Designing a minibinder for an SseB family protein

Target, an SseB family protein from Streptomycetaceae: MLGDFRRTAVLVPFDEHDSLWTADFGGVRWICAFSDEAALADFARARGEAGRVRTYRTVLGARLLDVMVPMLPGPAGVALDAGADGGMLFPPVAGIVPDAVAVDLGGSR

Starting binder: EDFEIFLEMIERSEDEASSAAAVRAIIRALRRSGSRSELRRFLRRLARSRSKMIRRVVSRAIRSGEADGGFAKSQ

A model of the two together, with the target as the first chain:
């Protein structure tokens, strides 16, 4: 699951300000990533923001976890296919994100 | 609302171990931020999870210093 995600390219939407599209849930900021455009569209509709997604990029899962998550302030993770039955959360813990930003190691600023 | 979307994602996950890890991380994050009402809402909703593993994580979090009735958070 994690290893497969790390080797998979996923769609990462950006909002109208060219910022990563994130969701705040549970004290964690989640980068929203999607397996395909249908999953992205479904989530955007569920949030009532179907018209707010300006663009998306294809990003490798490993880049999301190792590079983009550490760039965000506070605890951050990746939500893959939020709102779908097969969706997964990649939380900011040791073994998933770099140790410096893992909440279970006292990381994250 | 994102709360319901993400809660359903946790509840419907096919991988209980991964979901339990995410729940533990969220509990830690909410405790560090001091968001007592959000933590209580989160724990209340997941205390009724169909997943025994998630229910155990929730029970342990409640018992570990933030028990019902006796919960107090110093500043």
């Amino acid at each position: 699951m994690l290893g497969d995600f790390r080797r998979t390219a996923v769609l990462v939407p950006f909002d109208e300000h060219d910022s990563l599209w994130t969701a705040d849930f549970g004290g964690v900021r989640w980068i929203c990533a999607f397996s395909d455009e249908a999953a992205l569209a479904d989530f955007a509709r569920a949030r009532g923001e179907a018209g707010r997604v300006r663009t998306y990029r294809t990003v490798l899962g490993a880049r999301l976890l190792d590079v983009m998550v550490p760039m965000l302030p506070g605890p951050a993770g990746v939500a893959l296919d939020a709102g779908a039955d097969g969706g997964m959360l990649f939380p900011p813990v040791a073994g998933i994100v770099p140790d410096a930003v893992a909440v279970d190691l006292g990381g994250s600023r | 609302e994102d709360f319901e979307i993400f809660l359903e994602m946790i509840e419907r996950s096919e991988d209980e171990a991964s979901s339990a890890a995410a729940v533990r991380a969220i509990i830690r994050a909410l405790r560090r931020s001091g968001s007592r009402s959000e933590l209580r809402r989160f724990l209340r909703r997941l205390a009724r999870s169909r997943s025994k593993m998630i229910r155990r994580v929730v029970s342990r979090a409640i018992r570990s210093g933030e028990a019902d009735g006796g919960f107090a958070k110093s500043q």

The target site spans strands carrying Phe25, Trp30, Met88 and Leu89, a helix bearing Phe43 and Arg47, and nearby loops. All structures and binding effects here are model predictions, and experiments might show otherwise. Each step mutates the template, meaning the best binder so far.

Step 1. Problem: After Asp2Ile, Ile5Gln, Asp15Ile and Ala29Tyr, is the binder predicted to bind more or less avidly? Solution: Far less avidly, it seems, with no reliable pose. In the template's helix 1, Asp2 forms a salt bridge with target Arg47, and Ile5 rests on target Phe43 and Ala82. Loop residue Asp15 grazes target Met1, while Ala29 in helix 2 meets target Gly27 and Pro75. Lost charge, lost hydrophobic contact or crowding could each contribute.

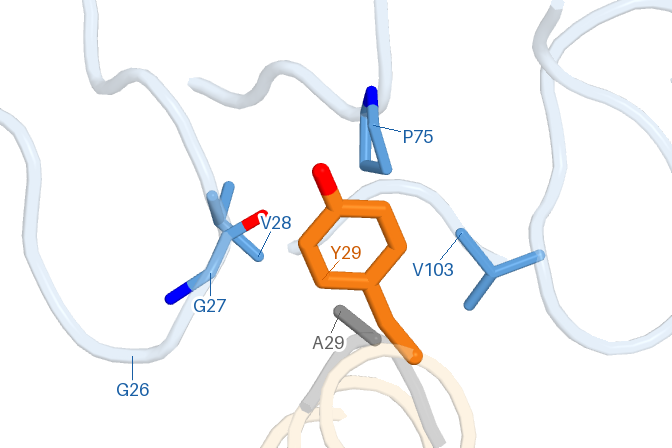
Ala29Tyr overlaid on the template's pose near target Gly27 and Pro75, with the old side chain gray, the new one orange and target residues blue. Dashes in these pictures mark polar contacts in a single prediction; the text follows the consensus of the predictions, so the two can differ.

Step 2. Problem: Does Ser18Asn make this a better binder? Solution: Yes, in the prediction. Ser18 in helix 2 only brushes target Met88, whereas asparagine packs against it and hydrogen-bonds to the target's Leu89 backbone. The longer polar side chain probably reaches a partner that serine cannot. This becomes the template.

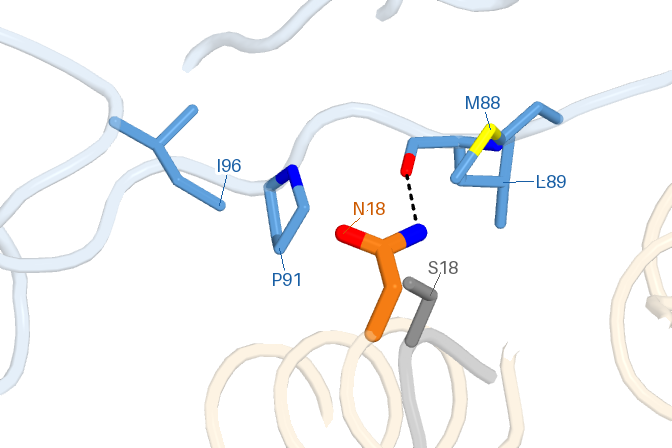
Ser18Asn beside target Met88 and Leu89.

Step 3. Problem: Would Phe6His with Met9Ala be expected to raise or lower binding? Solution: Lower it sharply, most likely. In helix 1, Phe6 lies against target Ala23, Phe25, Trp30, Ala79 and Leu89; histidine keeps only Phe25. Met9 covers target Ala82, Gly87, Met88 and Leu89, while alanine just skims Gly87. Together they apparently leave a hydrophobic patch underfilled.

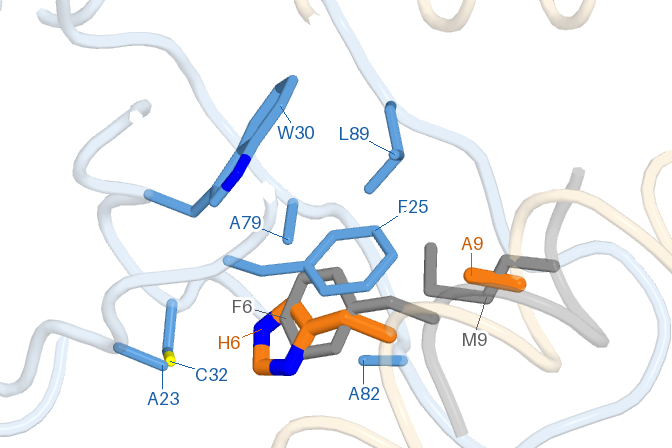
Phe6His and Met9Ala with target Phe25, Trp30, Ala82 and Leu89.

Step 4. Problem: Say we engineer in Arg12Met, Asn18Gln, Ala25Ile and Arg28His. Gain, loss or no real change in predicted binding? Solution: No real change, so the template stays. Met12 gives up a faint contact with target Asp85. Gln18 keeps the hydrogen bond to target Leu89 but trades Met88 for Phe90 and Ile96. Ile25 packs more fully around target Pro92 and Val93, and His28 exchanges target Asp104 for Leu105. Gains and losses may cancel.

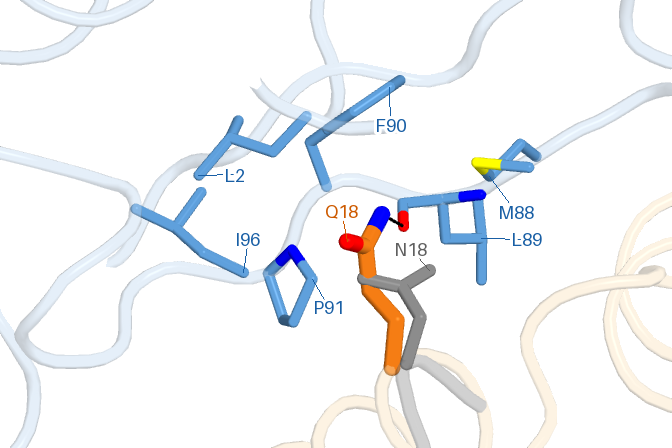
Asn18Gln near target Met88, Leu89, Phe90 and Ile96.

Step 5. Problem: Ala21Leu, Ala22Ser, Ile26Thr and Arg32Asp: good idea or bad for binding? Solution: Good idea; predicted affinity rises, and this becomes the template. All lie in helix 2. Leu21 turns a glancing touch into packing on target Pro91, Val93 and Leu105, a plausible hydrophobic gain, though no mutation is isolated. Ser22 stays against target Leu89 and Pro91, Thr26 swaps target Trp30 for Val28, and Asp32 drops a hydrogen bond to the target's Val103 backbone.

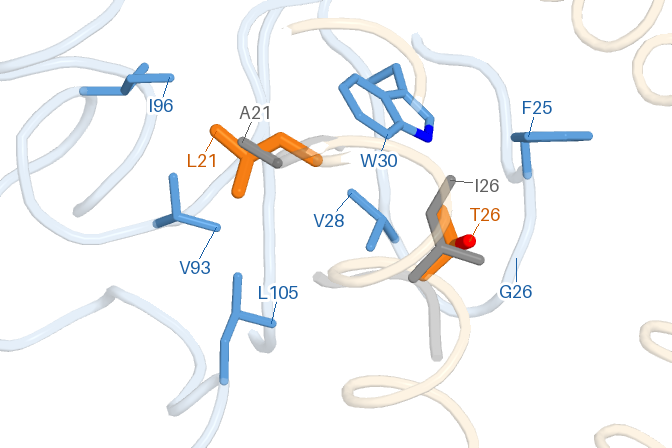
Ile26Thr and Ala21Leu with target Phe25, Val28, Val93 and Leu105.

Step 6. Problem: After Ala25Phe, is modelled binding more or less avid? Solution: Much less avid, it seems. The ring packs on target Val28, Trp30 and the loop around Pro92, which alanine at most grazes. However, binder Arg24 loses its hydrogen bond to target Leu105, and Thr26 and Arg28 shed contacts. Since isoleucine is tolerated here in step 4, the larger ring may be displacing helix 2.

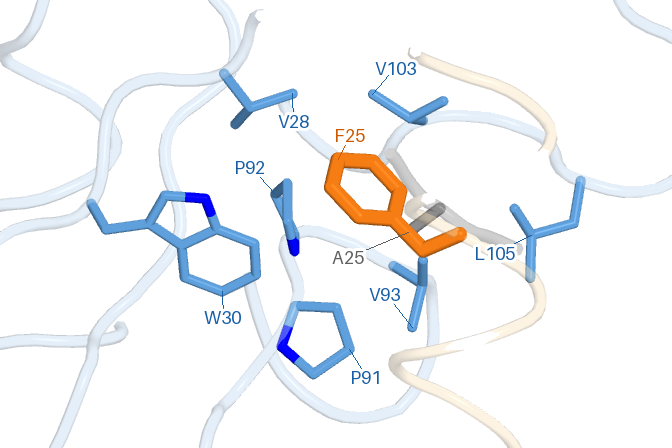
Ala25Phe among target Val28, Trp30, Pro92 and Val103.

Step 7. Problem: Do Ile5Glu, Met9Glu, Leu21Ala and Thr26Phe make a better binder? Solution: No, a far worse one by prediction, with no dependable pose. The glutamates put charge where hydrophobic side chains meet target Phe43, Ala82 and Leu89, which is probably costly. Ala21 also shortens the reach toward target Val93, and Phe26 adds bulk beside target Phe25.

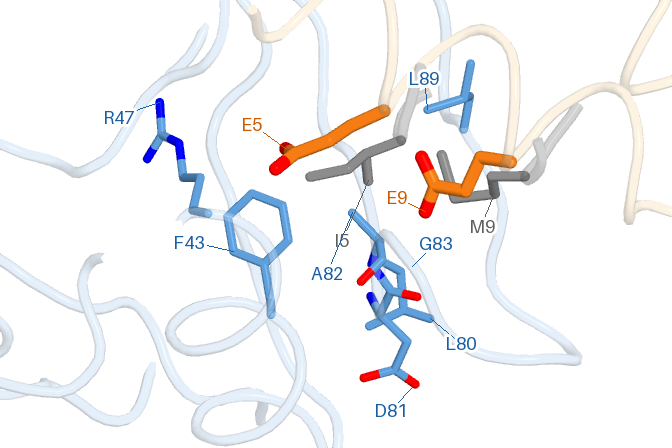
Met9Glu and Ile5Glu overlaid on the template's pose near target Phe43, Ala82 and Leu89.

Step 8. Problem: Would Glu14Met with Ser22Met be expected to raise or lower binding? Solution: Lower it greatly, most likely; the complex cannot be placed with confidence. Loop residue Glu14 has no lasting target contact, but Ser22 sits against target Leu89 and Pro91. Methionine may not fit there, although the mutations are not tested separately.

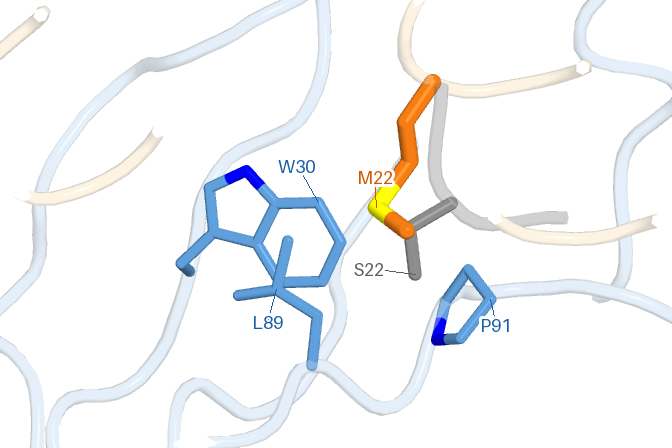
Ser22Met beside target Trp30, Leu89 and Pro91.

Step 9. Problem: Say we introduce Glu1Gln and Phe42Leu. Gain, loss or no real change? Solution: A predicted gain, and the new template. Binder residue 1 stays clear of the target either way. In helix 3, Leu42 keeps target Phe25 but lets go of Gly26. Elsewhere, binder Leu7 now meets target Phe25, and Asp15 meets target Met88. A subtle repositioning may help, but the contacts do not single out either mutation.

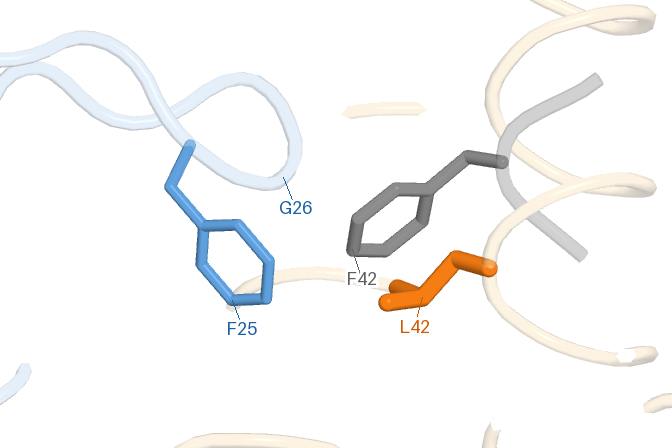
Phe42Leu next to target Phe25 and Gly26.

Step 10. Problem: Ile5Ser: good idea or bad for binding? Solution: Bad idea; computed binding drops steeply. Serine loses isoleucine's hold on target Phe43 and Ala82, and neighboring binder Phe6 also loses Ala82. This lone mutation suggests that position 5 needs hydrophobic bulk.

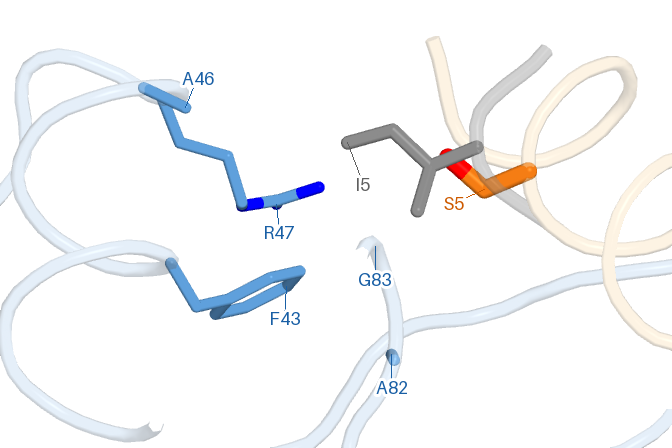
Ile5Ser near target Phe43 and Ala82.

Step 11. Problem: After Phe6Tyr, Leu7Met, Met9Phe and Ala25Lys, is predicted binding more or less avid? Solution: Far less avid, it seems, and the pose is uncertain. Tyr6 brings a hydroxyl to a hydrophobic patch, Met7 alters a contact with target Phe25, and Phe9 replaces a flexible chain beside target Leu89. Lys25 adds charge near target Pro92 and Val93. Any of these could be responsible.

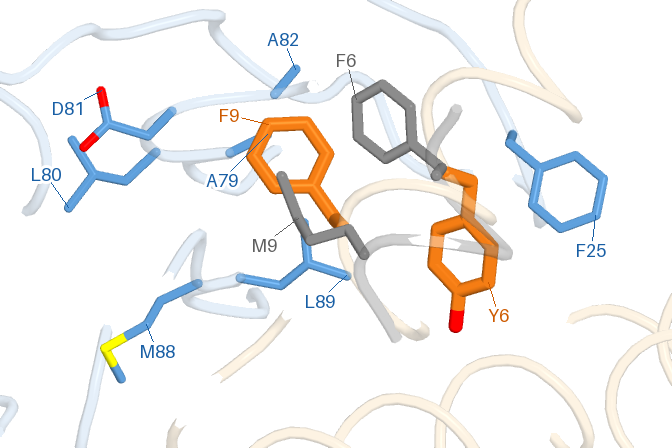
Met9Phe and Phe6Tyr with target Phe25, Ala79, Ala82 and Leu89.

Step 12. Problem: Do Phe6Trp, Met9Ser, Ala25Thr and Ala29Tyr make a better binder? Solution: No, a much worse one in the model, without a trustworthy pose. Trp6 may crowd target Trp30, and Ser9 may leave target Met88 and Leu89 uncovered. Thr25 and Tyr29 enlarge alanines facing target Pro92 and Gly27, respectively. Their separate effects are unknown.

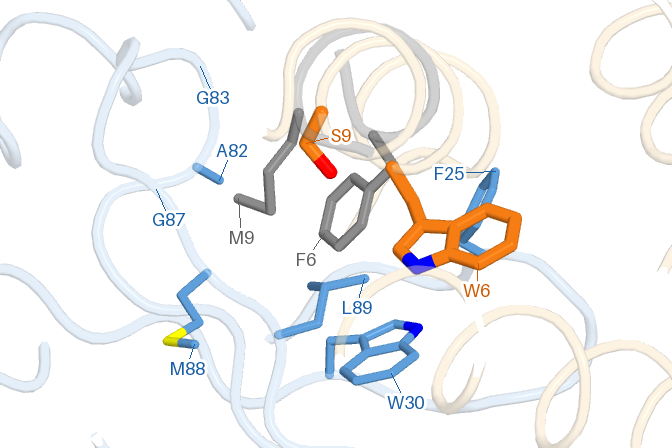
Phe6Trp and Met9Ser overlaid on the template's pose near target Trp30, Met88 and Leu89.

Step 13. Problem: Would Leu21Phe be expected to raise or lower binding? Solution: Lower it severely, most likely, as no convincing pose emerges. Leucine nestles against target Pro91 and Val93. Phenylalanine is also hydrophobic, so its size or flat shape is the probable obstacle.

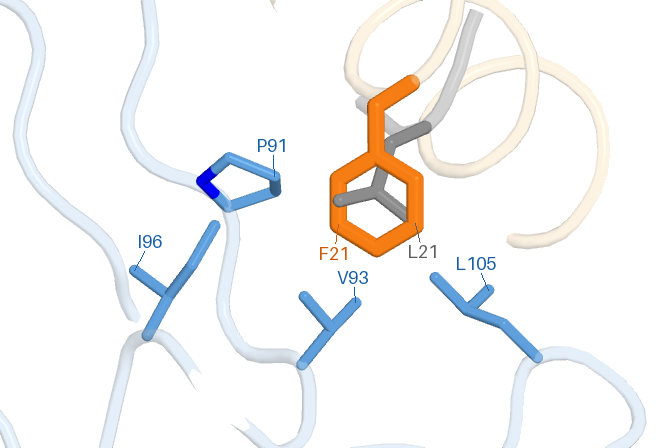
Leu21Phe beside target Pro91, Val93 and Leu105.

Step 14. Problem: Say we introduce Asp15Tyr. Gain, loss or no real change? Solution: A predicted loss. From the binder's loop, tyrosine keeps aspartate's contact with target Met88 and adds Met1, while binder Gln1 gains a hydrogen bond to the target's Ala46 backbone. These contacts do not explain the decline.

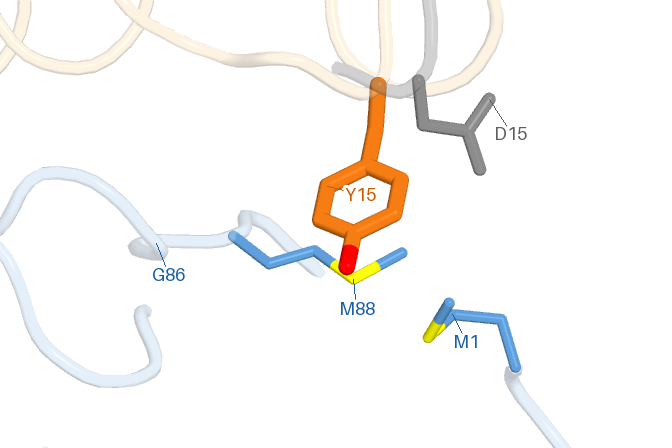
Asp15Tyr near target Met1 and Met88.

Step 15. Problem: Met9Pro: good idea or bad for binding? Solution: Bad idea; modelled binding drops. Proline retains target Gly87, Met88 and Leu89 but loses Ala82. Binder Phe6 slips off target Leu89, and Arg12 loses its salt bridge to target Asp85. Proline lacks a backbone NH and may distort helix 1.

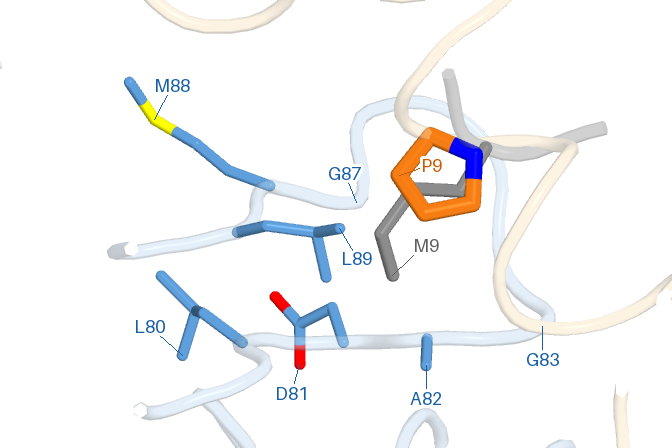
Met9Pro with target Ala82, Gly87, Met88 and Leu89.

Step 16. Problem: After Phe6Ile and Leu30Thr, is predicted binding more or less avid? Solution: Less avid, it seems. Ile6 keeps target Ala23, Phe25 and Trp30 but misses Ala79, Ala82 and Leu89. In helix 2, Thr30 trades packing on target Gly26 and Gly27 for a hydrogen bond to the Gly27 backbone. That bond apparently cannot offset the lost packing.

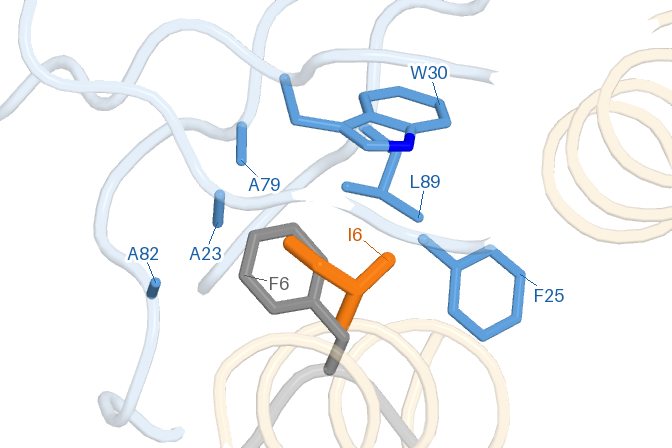
Phe6Ile among target Phe25, Trp30, Ala79 and Leu89.

Step 17. Problem: Do Ser22Ala and Thr26Phe make a better binder? Solution: No, a worse one by prediction. Ala22 keeps target Pro91 but loses Leu89. Phe26 adds target Trp30 and Leu89 to threonine's contacts, while binder Leu7 comes away from target Phe25. The ring may crowd its neighbors, though either mutation could matter.

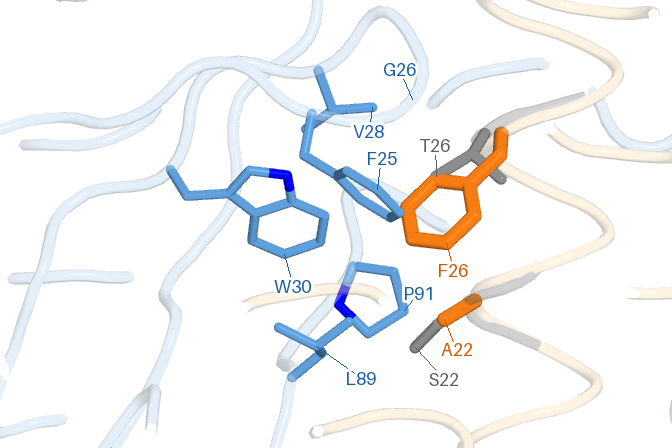
Thr26Phe and Ser22Ala with target Phe25, Trp30, Leu89 and Pro91.

The best design carries the mutations of steps 2, 5 and 9, and its predicted binding is far better than the starting binder's, with a confidently modelled interface.

Final binder: QDFEIFLEMIERSEDEANSALSVRATIRALRDSGSRSELRRLLRRLARSRSKMIRRVVSRAIRSGEADGGFAKSQ

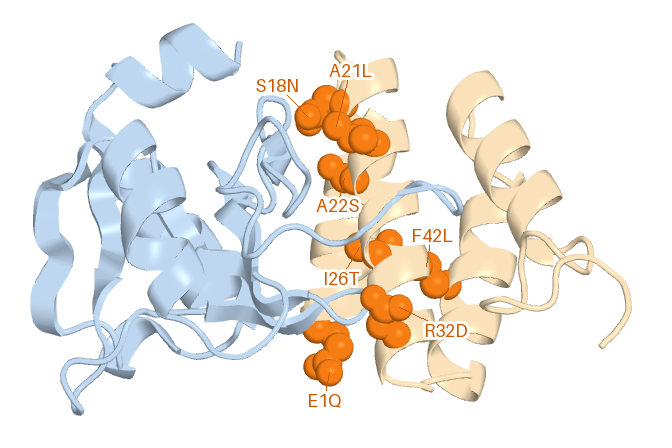
The final complex, with the target pale blue, the binder pale orange and side chains that differ from the start as orange spheres.

The predictions favor a hydrophobic face on binder helix 1: Ile5 against target Phe43 and Ala82, Phe6 against Phe25 and Trp30, and Met9 against Met88 and Leu89. Binder Asp2 and Arg12 flank it with salt bridges to target Arg47 and Asp85. In helix 2, they favor an amide at 18 that reaches the target's Leu89 backbone, leucine at 21 against target Pro91 and Val93, and compact residues at 22, 25, 26 and 29. Binder Leu7 and Leu42 add cover for target Phe25.

They disfavor polar replacements at 5, proline at 9, phenylalanine at 21 or 25, and tyrosine at 15. Replacing Phe6 or enlarging 22, 26 or 29 also looks risky, though that evidence comes only from combined mutations. On this surface, a close fit appears to matter more than extra contacts.